# Mutational analysis of a nanobody designed against heme oxygenase

Target, a heme oxygenase from Pseudomonadota: MTSSTRSLLVLLREGTEANHQRLEEHPLLRPLMASTLSLEQYSRVIAAFAGFYAALERGIQELSSGIDFPGYHYEPRLPLLLDDLAALPVCTVVPCTVAPEYSNENELVGMLYVLEGATQGGRVIAPRVQQHLALSETSGARYFNFYRQDSWREFRAMVEKRQEHYDCHRARDAACATFDNLYSHLEHCLSNSGDLFSERHDQ

Starting nanobody: QVQLAESGGGLVQPGGSLRLSCSASGGTSRISRMGWYRQAPGKQRELVASIYFIYPDYTNYADSVKGRFTISRDNVEKRVYLEMNNLKPEDTAVYYCNAMERRTDYWGQGTQVTVSS

A model of the two together, with the target as the first chain:
Amino acid sequence: MTSSTRSLLVLLREGTEANHQRLEEHPLLRPLMASTLSLEQYSRVIAAFAGFYAALERGIQELSSGIDFPGYHYEPRLPLLLDDLAALPVCTVVPCTVAPEYSNENELVGMLYVLEGATQGGRVIAPRVQQHLALSETSGARYFNFYRQDSWREFRAMVEKRQEHYDCHRARDAACATFDNLYSHLEHCLSNSGDLFSERHDQ
Amino acid sequence: QVQLAESGGGLVQPGGSLRLSCSASGGTSRISRMGWYRQAPGKQRELVASIYFIYPDYTNYADSVKGRFTISRDNVEKRVYLEMNNLKPEDTAVYYCNAMERRTDYWGQGTQVTVSS
């Protein structure tokens, strides 16, 4: 297909479309677009994301320290998620046990595509949760307001400049796996009532 | 209300090391993170390092201190440490302990770190 051979970003979008659609229909995420969204449902999403990003961002820190991404620097989302949780009803963070096995630059680019692209959903979600739940970009909705940063634009520019250096099939497969890992993690969050068992101060 | 007590600042030569300590007391049960900020004269307060109390703990560092500074915590008490190695003149600042309890940031009084020959 000529579009696939012309751009890695097009290959990633087309190759992950089904995985992305399945994720959007997940019972934990679907309420984000509902007018009946409760603060408890929202807190469960933020807590689920915190567990997922905690696992992935540790791997990103380790792998990316030796990789040059011209014009692009991944900004951790976990601090935003954790600060959001502090402003929300108590909700257990379920650890993500699906460790990423991404071991090279090609796979990292695929994973980063998913994380950077997913952040763009905040353009729709942030205004809704702020209005419906009386949240703000400094209280409860920090993560979903991250889309306001230039991160996605800088990522796309970097990929366009460097795409000939990447194995596009490895990147696509890693992006698909990243969506699937998030889906599996959300399934864990549904089936696991989750006890607040950590070194948190509120014990 | 949360109260923070800092210690460990001082004067040190470039390349030297210091260890800062911060203890939290008062209503500490809902502290979700603690950390260190610094402020040089005429500049805005900036994050140095933070530690979030989740399983496992998550640490975050400013780019300027990565690899030189380490934040850690006491297993038993709400106490955090900042180990500062290979100190540089640009690290000179007042260092403030910070804790977030629920929605509120609490601050210590600050401790001076001066890196000078």

The target site is largely helical and centers on the stretch from Leu78 to Ala87, with neighboring helices and loops around it. Numbering is sequential along each chain, not by an antibody scheme. All structures and binding effects described here are predicted, not measured. Each step mutates the parent, the best design up to that point, and is compared with it.

## Step 1: Arg30→Lys

Arg30→Lys, in the binder's CDR1, ranks worse. The positive charge is conserved, but neither design docks in a reliable pose, so contacts cannot explain the difference. The starting nanobody remains the parent.

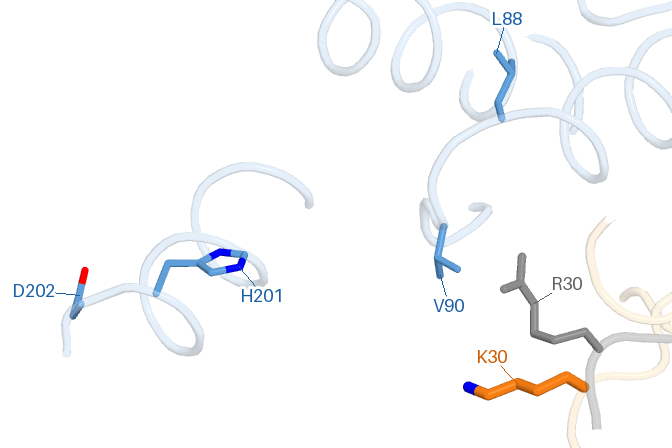
Arg30→Lys near target Leu88, Val90 and Asp202, with the old side chain gray, the new one orange and target residues blue. Each close-up shows one of several predicted models, with close polar atoms joined by dashes; the text counts only contacts that most of the models share.

## Step 2: Tyr58→Trp and Asp105→Glu

With Tyr58→Trp in CDR2 and Asp105→Glu in CDR3, predicted binding is stronger. A defined pose emerges, in which Trp58 lies against target Arg58, Leu78 and Pro79, while Glu105 makes no persistent contact. The broad indole ring plausibly suits this largely nonpolar patch, although the mutations are not separated here. Both are carried forward.

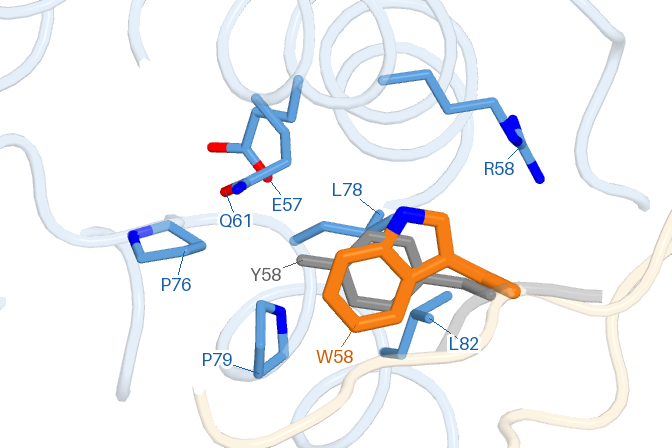
Tyr58→Trp beside target Arg58, Leu78 and Pro79.

## Step 3: Ser32→Gly and Trp58→Tyr

Ser32→Gly in CDR1, combined with the reversion Trp58→Tyr, ranks far worse, and the pose becomes uncertain. Ser32 only grazes target Ala86 in the parent, whereas Trp58 covers target Arg58, Leu78 and Pro79. The smaller ring is the likelier cause, but glycine may also loosen CDR1.

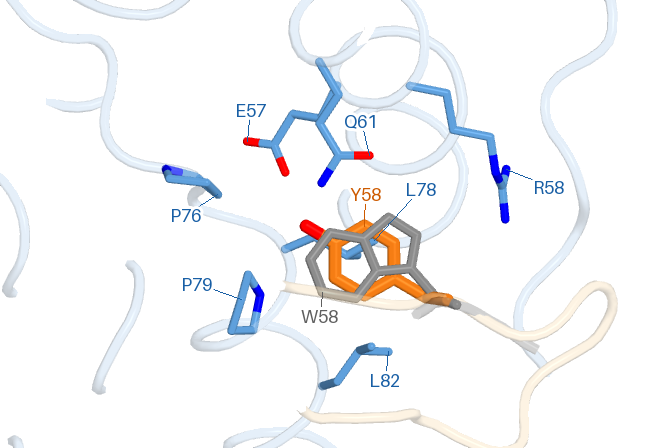
Trp58→Tyr beside target Arg58, Leu78 and Pro79.

## Step 4: Arg30→Met and Tyr52→Asn

The predicted effect of Arg30→Met with Tyr52→Asn in CDR2 is strongly negative, leaving no dependable pose. In the parent, Arg30 is at the margin of target Val90, and Tyr52 rests on target Pro79 and Leu82. Asparagine probably cannot replace that ring surface, though the lost charge at position 30 may contribute.

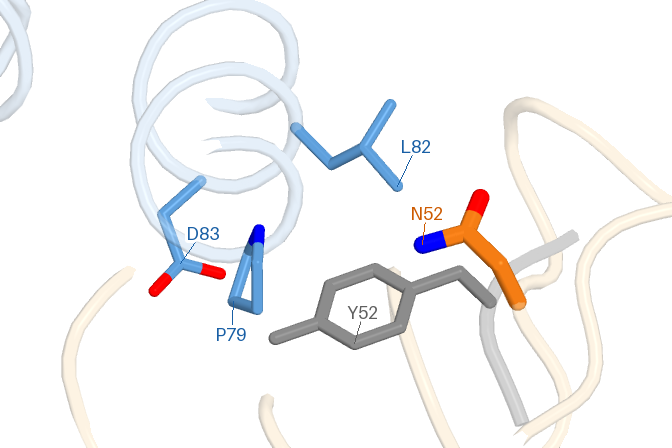
Tyr52→Asn near target Pro79, Leu82 and Asp83.

## Step 5: Ser32→Ala, Ile54→Val and Arg103→Asn

Together, Ser32→Ala, Ile54→Val in CDR2 and Arg103→Asn in CDR3 are computed to be favorable. Ala32 still only brushes target Ala86, and Val54 keeps the contact with target Leu82. Asn103 retains arginine's packing on target Ala87 and hydrogen bond to Ser139, adding packing on Ser139 and hydrogen bonds to Arg142 and the Thr138 backbone. A short, neutral amide may suit this polar pocket better than a cation beside target Arg142.

The pose also shifts: binder Met100 meets target Asp83, and Trp58 leaves target Arg58. The gain cannot be assigned to any one mutation, and all three enter the parent.

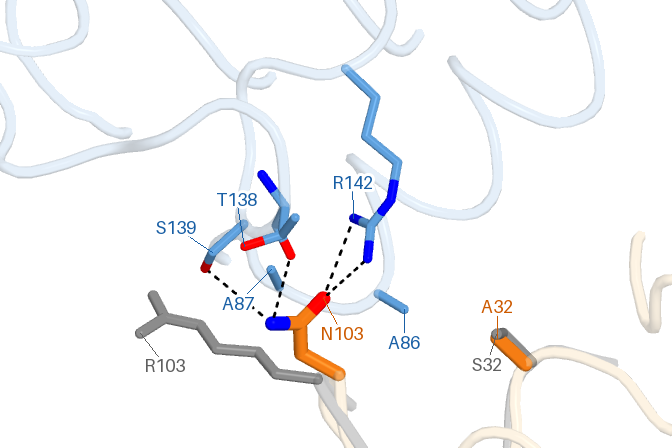
Arg103→Asn and Ser32→Ala with target Ala86, Ala87, Thr138, Ser139 and Arg142.

## Step 6: Trp58→Leu and Met100→Gln

Predicted binding is much weaker with Trp58→Leu and the CDR3 mutation Met100→Gln. The parent sets Trp58 against target Leu78 and Pro79, and Met100 against target Asp83; the variant has no settled placement. Leucine is hydrophobic but lacks a broad, flat face, and glutamine is more polar than methionine, so either could undermine the packing.

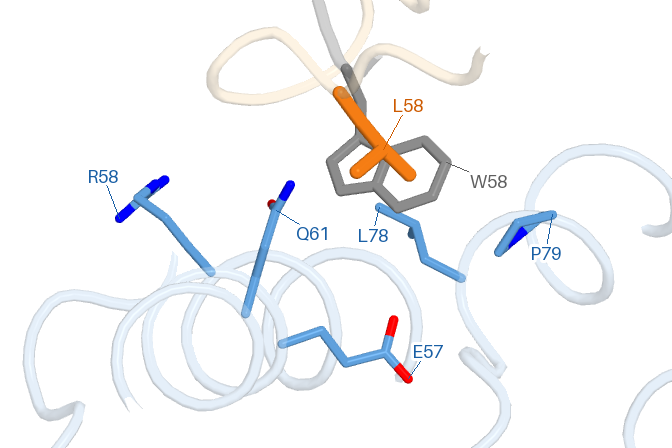
Trp58→Leu near target Arg58, Leu78 and Pro79.

## Step 7: Arg33→Lys and Tyr52→Thr

Arg33→Lys in CDR1 plus Tyr52→Thr ranks far worse, with no reliable docking. Both parent residues engage target Asp83, Arg33 through a salt bridge and Tyr52 through a hydrogen bond and packing that extends over Pro79 and Leu82. Lysine keeps the charge but not the guanidinium geometry, and threonine's hydroxyl probably falls short of the carboxylate.

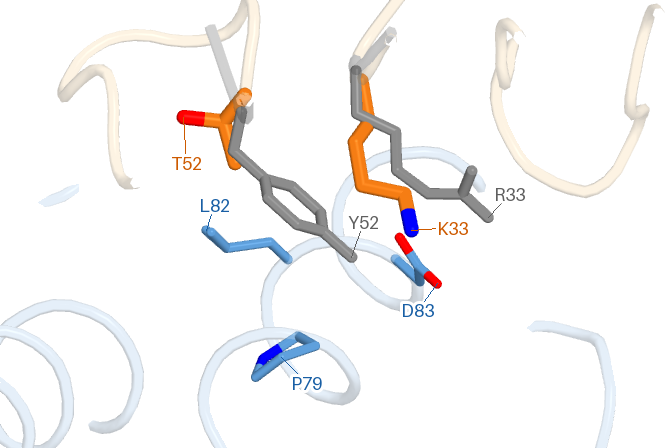
Tyr52→Thr and Arg33→Lys, overlaid on the parent's pose, with target Pro79, Leu82 and Asp83.

## Step 8: Ser29→Ile, Tyr52→Arg and Tyr55→Ile

Ser29→Ile in CDR1, with Tyr52→Arg and Tyr55→Ile in CDR2, is computed to be highly unfavorable, and the pose is lost. Of the replaced residues, only Tyr52 holds steady contacts in the parent, which makes it the main suspect. Arginine could in principle pair with target Asp83, but may fit poorly over target Pro79 and Leu82.

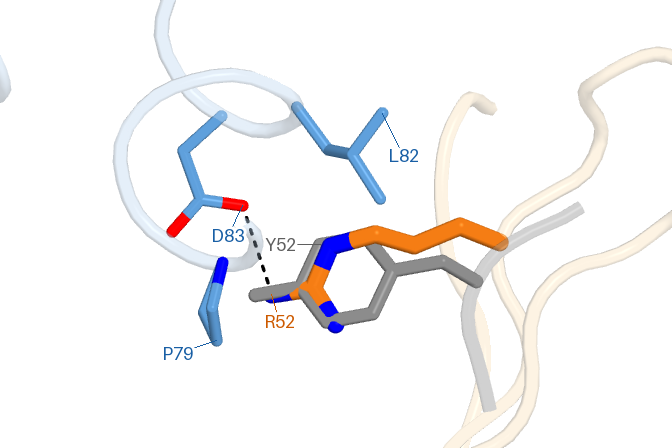
Tyr52→Arg near target Pro79, Leu82 and Asp83.

## Step 9: Tyr52→Phe and Asn103→Glu

Tyr52→Phe with Asn103→Glu has a large negative predicted effect and yields no trustworthy pose. Phenylalanine lacks the hydroxyl that bonds to target Asp83. Glutamate might complement target Arg142, but it is longer than asparagine and its side chain cannot donate hydrogen bonds around target Thr138 and Ser139. Either change could be responsible.

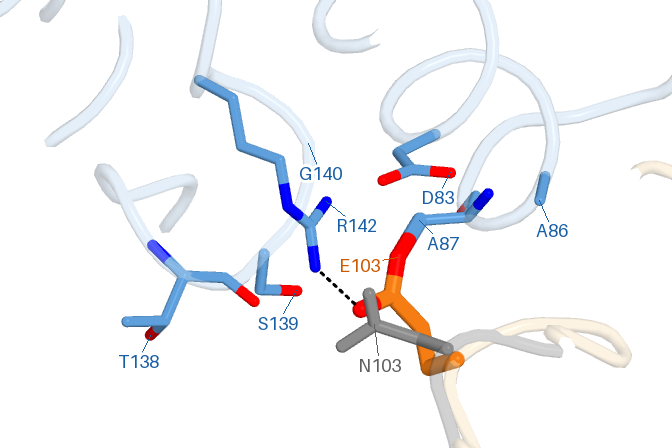
Asn103→Glu near target Ala87, Thr138, Ser139 and Arg142.

## Step 10: Ser29→Asn, Arg30→Phe and Ile31→Gln

The CDR1 combination Ser29→Asn, Arg30→Phe and Ile31→Gln ranks far worse, and its placement is unresolved. In the parent, Arg30 hydrogen-bonds to the backbone of target Ala86 and Leu88, which a phenyl ring cannot do. Ser29 and Ile31 have no lasting target contacts, although replacing them could alter the loop's shape.

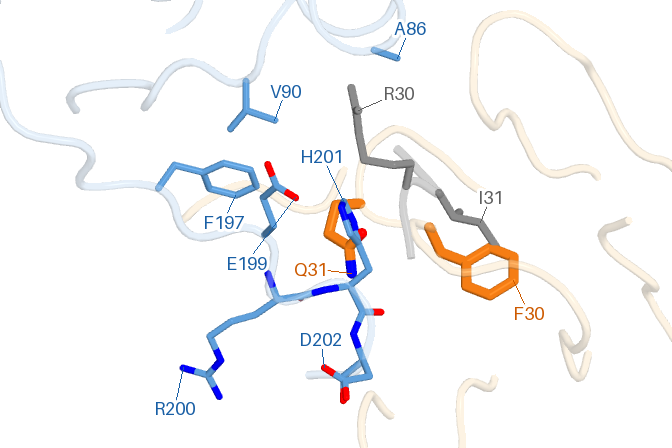
Arg30→Phe and Ile31→Gln, overlaid on the parent's pose, near target Ala86, Val90 and Asp202.

## Step 11: Thr28→Ile, Ser29→Thr and Arg33→Ala

Thr28→Ile, Ser29→Thr and Arg33→Ala, all in CDR1, make predicted binding much weaker, without a defined pose. Thr28 and Ser29 do not steadily engage the target, whereas Arg33 forms the salt bridge with target Asp83. Removal of that charge pair is the simplest explanation, though it is not tested alone.

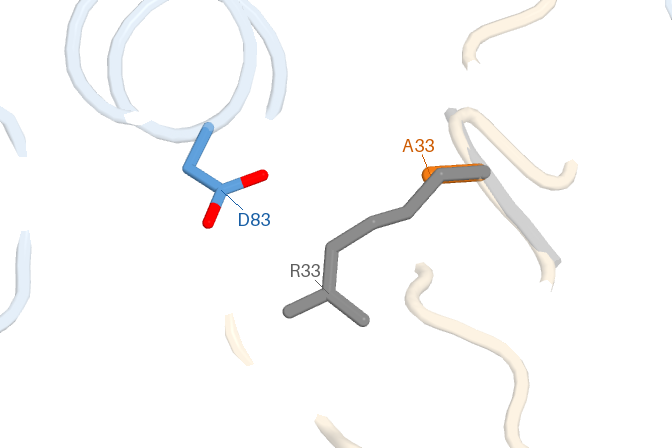
Arg33→Ala, overlaid on the parent's pose, with target Asp83.

## Step 12: Asp57→Gly

Asp57→Gly, in CDR2, ranks far better and is carried forward. Asp57 only skims target Arg58, and Gly57 makes no steady contact, so the benefit appears indirect. The pose shifts: binder Tyr52 gains a hydrogen bond to the backbone of target Pro79, and Tyr55 settles on target Val93 and Pro95, while Val54 loses its packing on target Leu82. Glycine may permit a loop conformation that seats these tyrosines better.

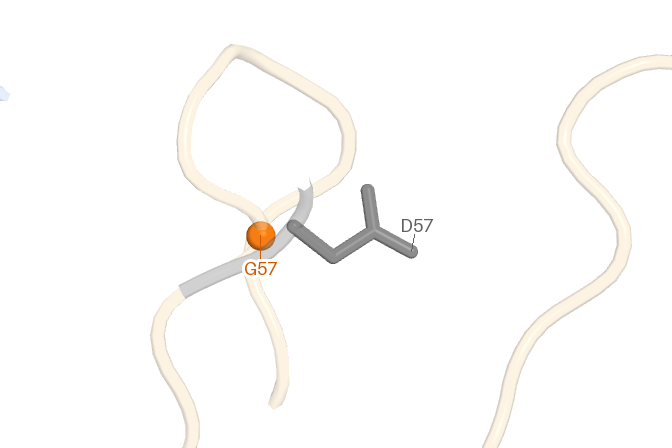
Asp57→Gly, with no target residue close enough to be drawn.

## Step 13: Tyr52→Phe

On its own, Tyr52→Phe is computed to be strongly unfavorable, and the binder no longer docks reliably. The ring that lies on target Pro79 and Leu82 is preserved, so this step isolates the hydroxyl. Its hydrogen bonds to target Asp83 and the Pro79 backbone appear central to holding the pose.

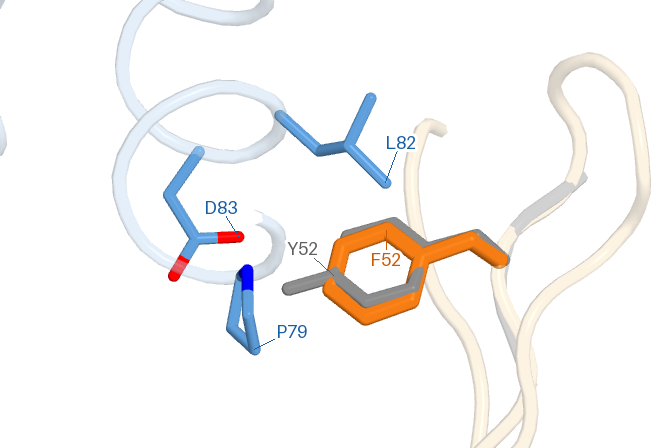
Tyr52→Phe, overlaid on the parent's pose, with target Pro79, Leu82 and Asp83.

## Step 14: Val54→Met and Thr104→Val

The predicted effect of Val54→Met with Thr104→Val in CDR3 is positive. Val54 hardly reaches target Leu82, whereas the longer, flexible methionine nestles against both Leu82 and Leu85. Position 104 has no stable target contact before or after. Added hydrophobic packing is the probable source of the gain, though the mutations are not separated, and both are kept.

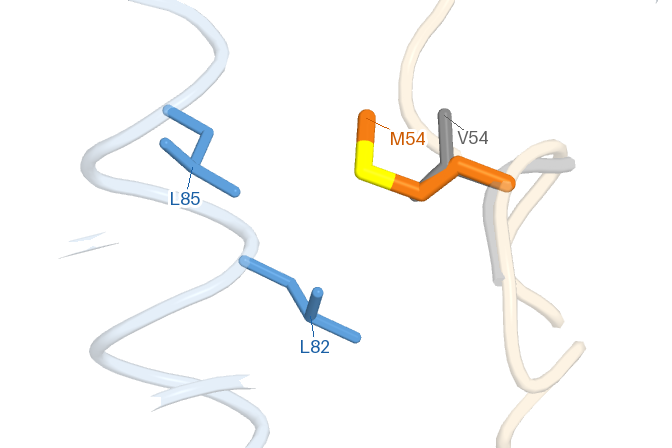
Val54→Met with target Leu82 and Leu85.

## Step 15: Arg30→His and Tyr52→His

Arg30→His with Tyr52→His ranks far worse, although a pose persists. His30 gives up arginine's hydrogen bond to the target Leu88 backbone and its packing on Val90. His52 lies on target Pro79 and Leu82 and still bonds to Asp83, but loses the bond to the Pro79 backbone. Elsewhere, binder Pro56 gains contact with target Leu82, and Trp58 loses target Glu57. Histidine may simply be too short at both positions.

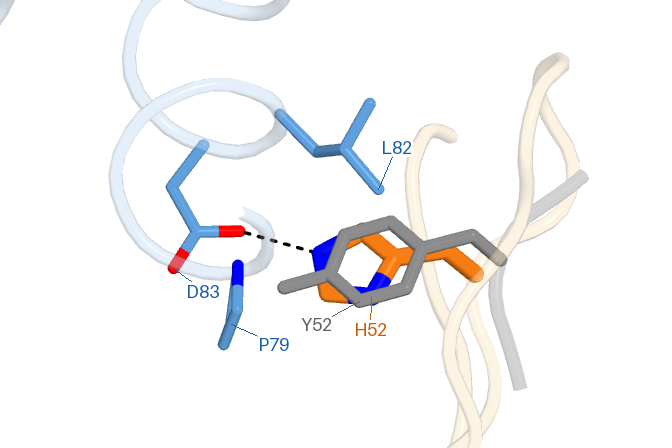
Tyr52→His with target Pro79, Leu82 and Asp83.

## Resulting design

The best design comes from step 14. It ranks far better than the start and has a confidently predicted interface. It carries Ala32, Met54, Gly57, Trp58, Asn103, Val104 and Glu105.

Sequence: QVQLAESGGGLVQPGGSLRLSCSASGGTSRIARMGWYRQAPGKQRELVASIYFMYPGWTNYADSVKGRFTISRDNVEKRVYLEMNNLKPEDTAVYYCNAMERNVEYWGQGTQVTVSS

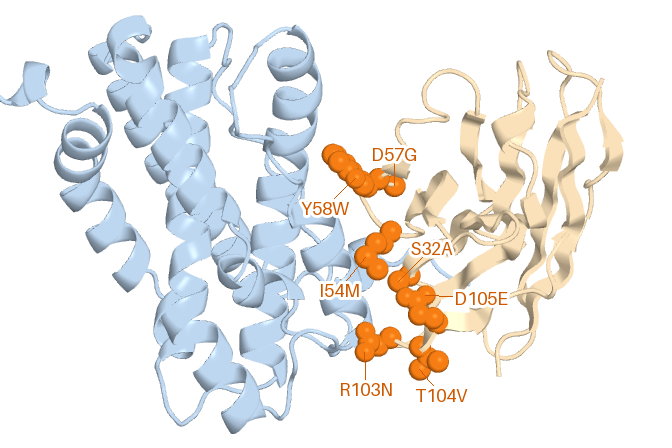
The whole final complex, with the target pale blue, the binder pale orange and side chains that differ from the start as orange spheres.

## What the predictions favor

At the center of the site, the predictions favor engaging target Asp83 with a salt bridge from binder Arg33, a hydrogen bond from Tyr52 and packing from Met100. Tyr52 has the most direct support, since its ring covers target Leu82 and removing just its hydroxyl costs the pose.

Around this center, CDR2 benefits from large hydrophobic side chains: Trp58 against target Glu57, Gln61, Pro76 and Leu78, Met54 against Leu82 and Leu85, and Tyr55 against Val93 and Pro95. Binder Pro56 fits against target Ala54 and Leu78, and glycine is preferred to aspartate at binder position 57. The polar edges suit hydrogen-bonding groups, with binder Asn103 at target Thr138, Ser139 and Arg142, and binder Arg30 at the target Leu88 backbone.

The predictions argue against replacing binder Tyr52, Arg30 or Arg33, shrinking Trp58, or placing a charged residue at position 103, even where a substitution looks conservative. Apart from Tyr52→Phe and Arg30→Lys, these cautions rest on combined mutations and are correspondingly less certain.